# Side-chain swaps in a nanobody directed at an archaeal response regulator

An exposed leucine, one helical turn from a glycine, marks a surface site on a two-component system response regulator from unclassified Candidatus Altiarchaeales. The site spans two helices and their adjoining loops and is fringed by glutamates.

The target sequence, possibly a single domain of the protein, was: MVKILVIDDSLFERKAVLDILQNNGYRDVIEASEGNEGILKCGVENPDIVLLDLRMPGTDGLYVLDRIMEINPETKIIITSIIRDKKTIDDCIKRGACKYISKPISEKKLISAINDLLEGNI

The starting nanobody was: QVQLVESGGGLVQPGGRLRLSCAASGFTFRAFIAQWYRQSPGTERELVAAILIDGGYADYGDSVKGRFTISRDNAKTTVYLEMNSLKPEDTATYYCSAPLQSKRYWGRGTQVTVSS

All structures and binding outcomes described here were computed, and none was measured. Numbering runs sequentially along each chain and follows no antibody scheme.

## 1. Position 32

The first swap, p.Phe32Tyr, left computed binding essentially unchanged and was not kept. In CDR1, Phe32 had no lasting contact, whereas tyrosine lay against target Arg67 and Glu70 and hydrogen-bonded to the latter. Binder Ser102 meanwhile lost its backbone bond to target Ile71, perhaps cancelling the gain.

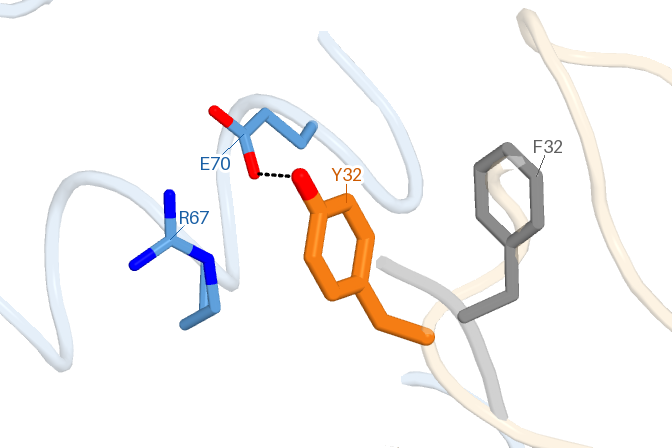
The p.Phe32Tyr swap, with the old side chain in gray, the new one in orange, and target Arg67 and Glu70 in blue. Dashes in these pictures mark polar contacts in a single prediction; the discussion ignores those that don't recur across predictions.

## 2. Positions 50, 52 and 104

The predicted effect of p.Ala50Tyr/p.Leu52Tyr/p.Arg104Lys was strongly negative. Ala50 and Leu52 of CDR2 had both touched target Leu40, and Arg104 of CDR3 had hydrogen-bonded to the backbone of target Gly43. The variant could not be placed reliably. Crowding by two tyrosines was plausible, although no swap was isolated.

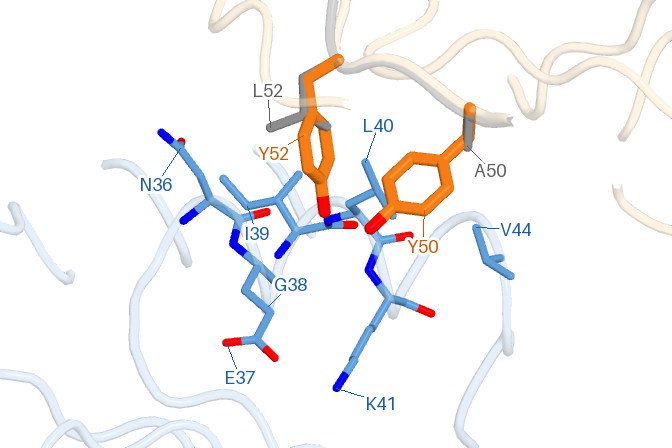
The p.Ala50Tyr/p.Leu52Tyr swaps, laid onto the earlier pose near target Asn36, Ile39, Leu40 and Val44.

## 3. Position 50

Alone, p.Ala50Ile came out far behind the starting design in the prediction. Again no dependable binding arrangement emerged. The alanine methyl group had rested on target Leu40, apparently in a space too tight for a larger side chain.

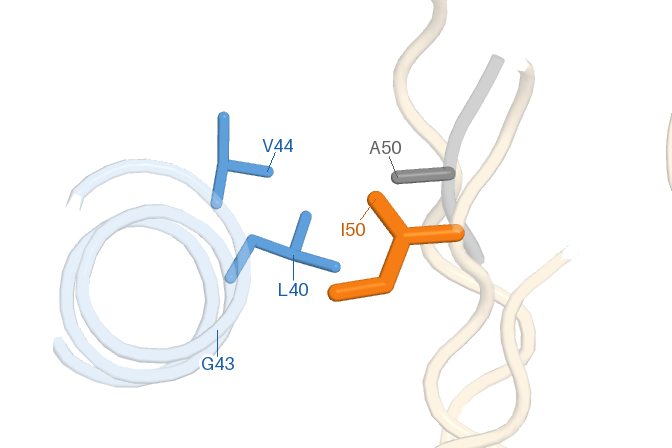
The p.Ala50Ile swap beside target Leu40, Gly43 and Val44.

## 4. Position 100

With p.Leu100Phe, the modelled interface improved, and the variant became the current lead. Leu100 in CDR3 had only grazed target Glu70 and Ile71, and phenylalanine merely brushed Ile71, so direct contacts did not explain the result. Binder Gln35 gained packing against target Val44, possibly reflecting a small shift in how the nanobody sat.

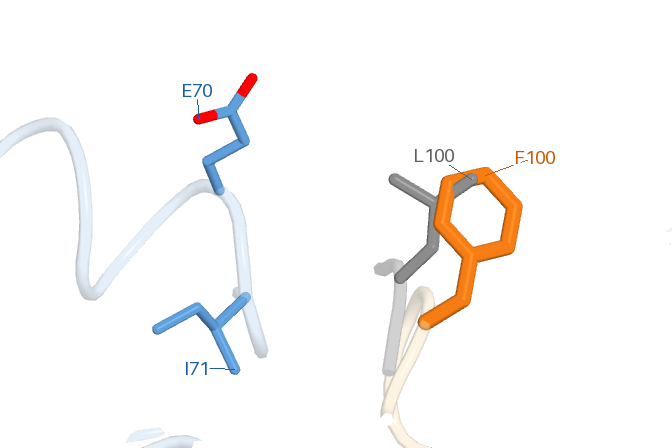
The p.Leu100Phe swap near target Glu70 and Ile71.

## 5. Position 33

Computed binding went up with p.Ile33Gln, which was carried forward. The CDR1 isoleucine had made nonpolar contact with target Ile39, Gly43 and Ile71. Glutamine lay against Leu40 and Gly43 and hydrogen-bonded to the backbone of Ile39 and Leu40. Glycine leaves the nearby helix backbone accessible, which probably suited a slender side chain ending in an amide. Binder Asp59 also gained contact with target Leu40.

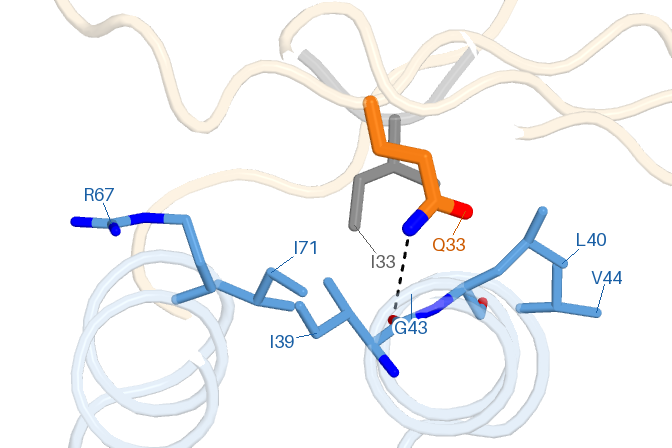
The p.Ile33Gln swap among target Ile39, Leu40, Gly43 and Ile71.

## 6. Positions 32, 101 and 104

The combination p.Phe32Tyr/p.Gln101Arg/p.Arg104Glu was predicted to be damaging and was dropped. Tyr32 met target Arg67 and Glu70, and Arg101 formed a salt bridge with Glu70. However, Glu104 only skimmed target Asn46, and hydrogen bonds to the target backbone were lost from binder positions 33, 35 and 104. A new negative charge near this acidic surface may have been responsible, but it was not tested alone.

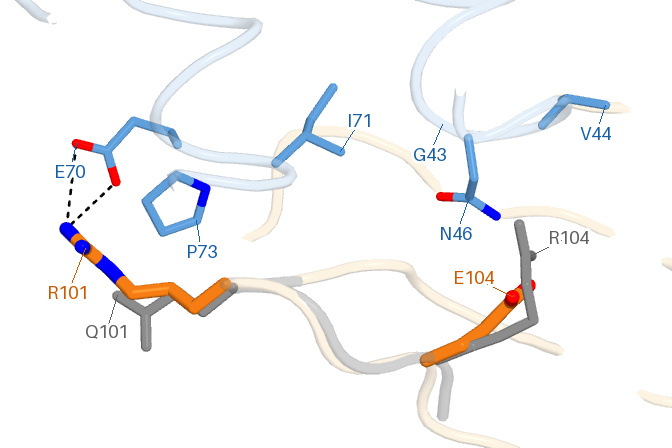
The p.Gln101Arg/p.Arg104Glu swaps with target Gly43, Asn46, Glu70 and Ile71.

## 7. Position 101

By itself, p.Gln101Arg was predicted to be tolerated, without displacing the current lead. Both residues made the same backbone-to-backbone hydrogen bonds with target Glu70 and Ile71, and the salt bridge did not recur. This CDR3 position seemed to work mainly through its main chain.

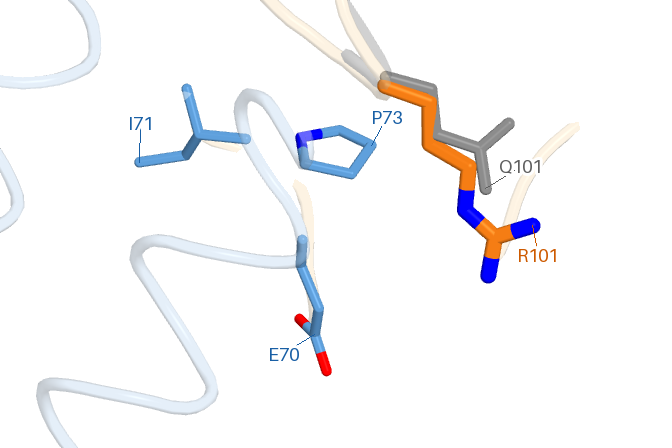
The p.Gln101Arg swap next to target Glu70, Ile71 and Pro73.

## 8. Positions 55, 102 and 104

The next step, p.Gly55Thr/p.Ser102Gly/p.Arg104Gln, came out ahead in the prediction, and all three swaps entered the current lead. Thr55 in CDR2 reached target Asn36, where glycine had offered no steady contact. Gly102 kept the backbone bond to target Ile71 but lacked serine's bond to Asn72. Gln104 gave up the hydrogen bond to target Gly43, and binder Gln35 no longer rested on target Val44. The new packing may have outweighed these losses, though no single swap could be credited.

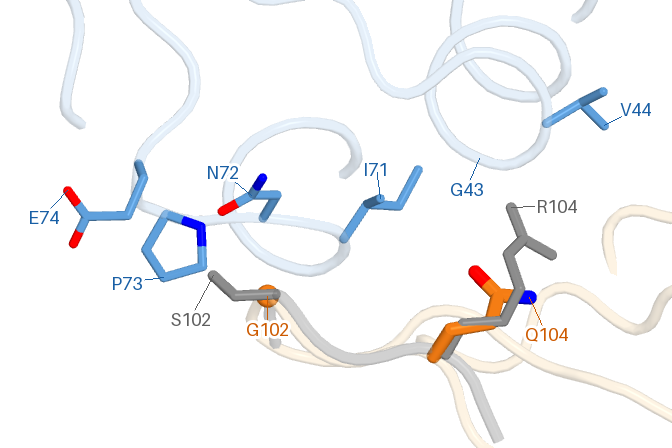
The p.Ser102Gly/p.Arg104Gln swaps near target Gly43, Ile71 and Asn72.

## 9. Position 57

After p.Tyr57Asp, the modelled interface deteriorated. The CDR2 ring had covered target Asn36, Glu37 and Leu40. Aspartate still touched Asn36 and hydrogen-bonded to it, but brought its negative charge close to target Glu34, while binder Ala50 and Asp59 lost contact with Leu40. Repulsion and reduced nonpolar burial probably both contributed, and tyrosine was retained.

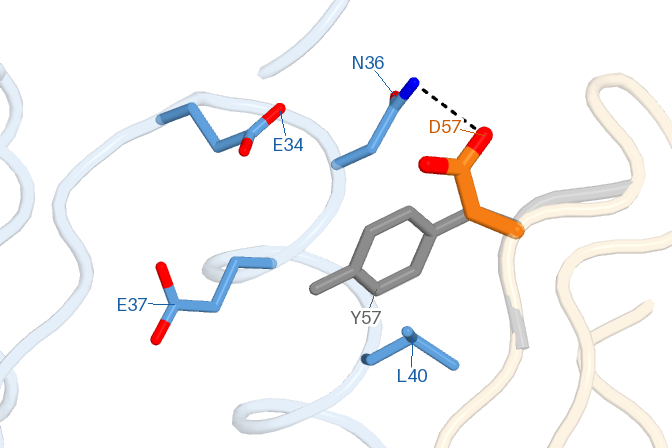
The p.Tyr57Asp swap with target Glu34, Asn36, Glu37 and Leu40.

## 10. Positions 30, 33 and 58

The predicted effect of p.Arg30Pro/p.Gln33Met/p.Ala58Thr was neutral, so the current lead stood. Pro30 lost a backbone hydrogen bond to target Arg67, and position 58 remained at the margin of target Leu40. Met33 preserved the packing against Leu40 and Gly43 without bonding to Ile39. Unless the other swaps compensated, glutamine's unbranched shape may therefore have mattered as much as its polarity.

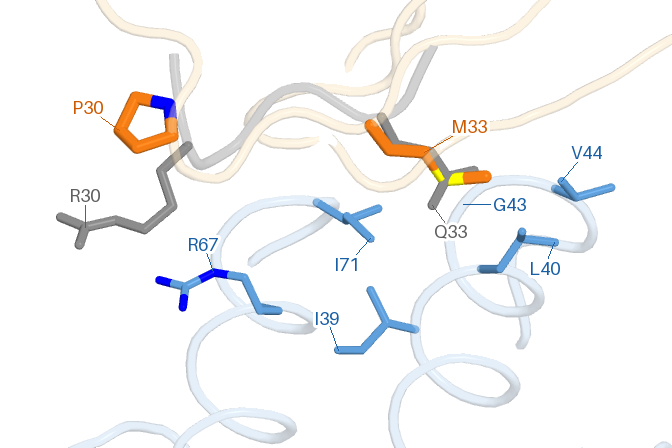
The p.Arg30Pro/p.Gln33Met swaps with target Ile39, Leu40, Gly43 and Arg67.

## 11. Position 31

Computed binding held level with p.Ala31Asn, which was not adopted. The CDR1 alanine had scarcely reached target Arg67 and Glu70. Asparagine made a backbone hydrogen bond to Arg67 and both touched and bonded to Glu70, which binder Phe100 now also met. Exposed polar groups must shed water to pair up, perhaps explaining the absence of a net gain.

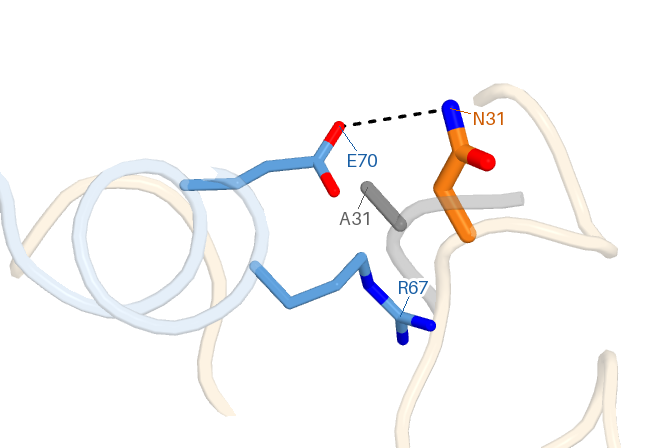
The p.Ala31Asn swap beside target Arg67 and Glu70.

## 12. Position 30

Tried alone, p.Arg30Pro drew level with the current lead in the prediction and was set aside. The backbone hydrogen bond to target Arg67 disappeared without replacement, suggesting that it had contributed little.

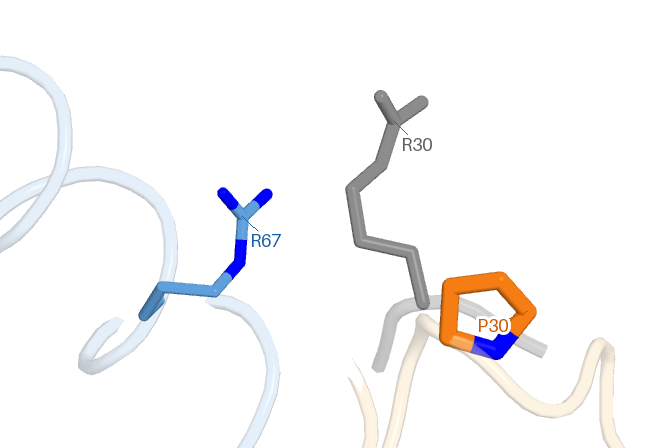
The p.Arg30Pro swap near target Arg67.

## 13. Positions 55, 59 and 99

With p.Thr55Asn/p.Asp59Ser/p.Pro99Ala, computed binding went down, and the variant was discarded. Asn55 exchanged packing against target Asn36 for a hydrogen bond, while Ser59 still touched Leu40. Pro99 in CDR3 had spanned target Gly43 and Ile71, but alanine reached only Gly43. New contacts from binder Gln35 to target Val44, and from binder Tyr57 to target Glu34, did not compensate. Lost packing or a less rigid CDR3 could account for the decline, although the swaps were not separated.

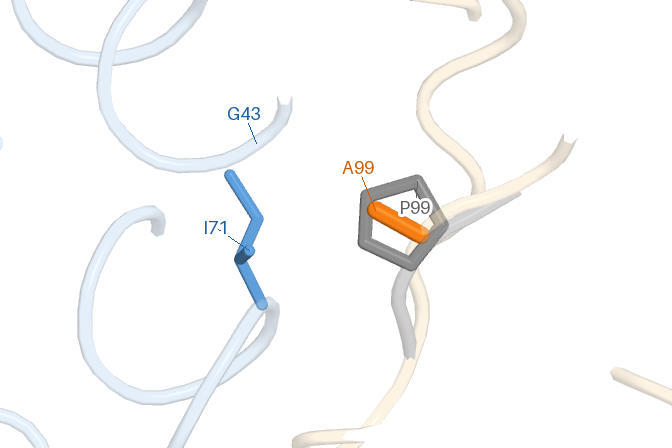
The p.Pro99Ala swap with target Gly43 and Ile71.

## 14. Positions 31, 52 and 99

The swaps p.Ala31Glu/p.Leu52His/p.Pro99Met were together predicted to be severely damaging, and none was kept. Glu31 pressed against the like-charged target Glu70. His52 kept target Ile39 but traded Asn36 and Leu40 for Arg67, and Met99 left Gly43 and Ile71 for Asn46. Binder Thr55 gained target Tyr63, while binder Asp59 lost Leu40. Charge repulsion and disrupted central packing were both plausible causes.

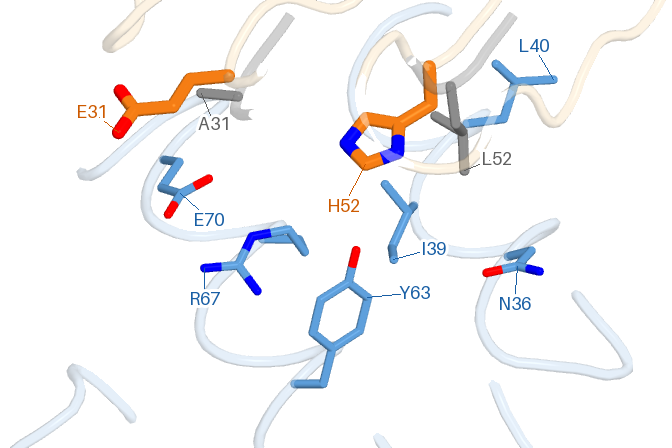
The p.Ala31Glu/p.Leu52His swaps among target Asn36, Ile39, Leu40, Arg67 and Glu70.

## 15. Position 52

The single swap p.Leu52Phe had a negative predicted effect, so leucine stayed. Phenylalanine touched the same target residues, Asn36, Ile39 and Leu40, yet binder Gln33, Thr55 and Tyr57 lost their packing against target Gly43, Asn36 and Glu37, respectively. The ring seemed to fit only at its neighbours' expense, consistent with the poor predictions for variants carrying tyrosine or histidine here.

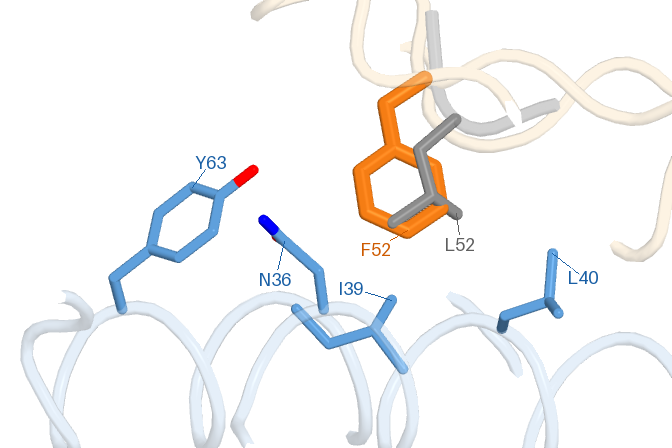
The p.Leu52Phe swap beside target Asn36, Ile39, Leu40 and Tyr63.

## 16. Positions 54, 57 and 102

The variant p.Asp54Asn/p.Tyr57Ala/p.Gly102Glu fell far behind in the prediction and was rejected. No trustworthy pose was obtained, leaving only the old contacts as a guide. The swaps removed the charge of Asp54, which had paired with target Arg67 and hydrogen-bonded to Tyr63, and deleted the ring covering Leu40. They also put an acidic residue where glycine had bonded to target Ile71. Any of these could have contributed.

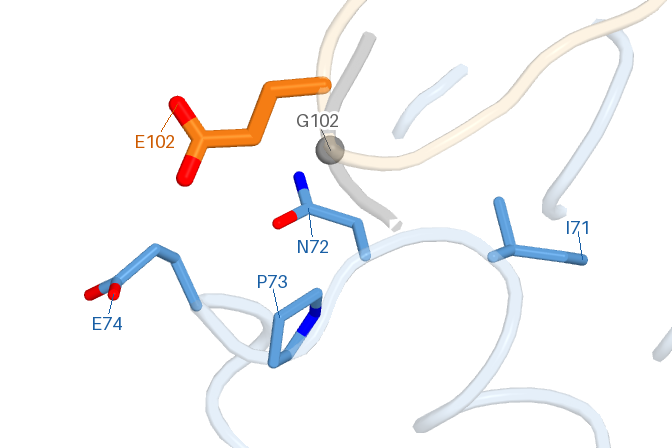
The p.Gly102Glu swap near target Ile71, Asn72, Pro73 and Glu74.

## The final design and the target's preferences

The best design overall came from step 8, carried p.Ile33Gln/p.Gly55Thr/p.Leu100Phe/p.Ser102Gly/p.Arg104Gln, and finished far ahead of the start in the prediction, with a confidently modelled interface.

Its sequence was: QVQLVESGGGLVQPGGRLRLSCAASGFTFRAFQAQWYRQSPGTERELVAAILIDTGYADYGDSVKGRFTISRDNAKTTVYLEMNSLKPEDTATYYCSAPFQGKQYWGRGTQVTVSS

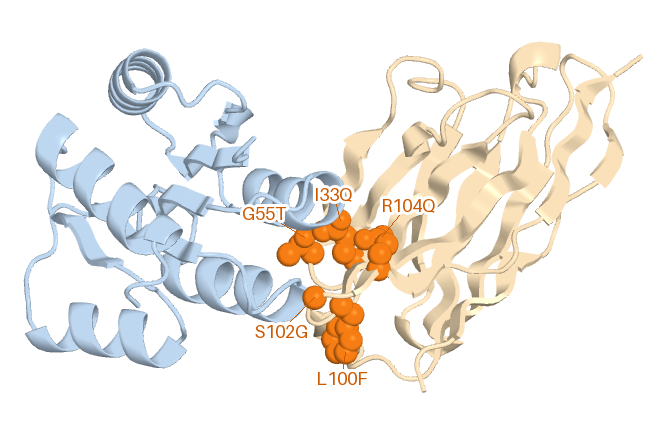
The final complex, with the target in pale blue, the binder in pale orange, and side chains that differ from the start as orange spheres.

The predictions favored a close fit around target Leu40, provided by a small Ala50, an aliphatic Leu52 and an aromatic Tyr57. Beside target Gly43, they favored a long, unbranched residue at binder position 33, either glutamine or possibly methionine. Phenylalanine was preferred to leucine at position 100, while Thr55, Gly102 and Gln104 were supported only as a group.

Other contacts persisted without being individually tested: binder Gln35 with target Gly43, framework Leu47 with target Val44, acidic Asp54 with target Tyr63 and Arg67, and compact Pro99 across both helices. Binder positions 101 and 102 held the target around Ile71 through backbone bonds, and extra polar contacts from positions 31 and 32 brought no predicted benefit.

The predictions argued against bulk at position 50, rings at 52 and loss of the ring at 57. More tentatively, they disfavored replacing Pro99 or adding acidic side chains near the target's glutamates.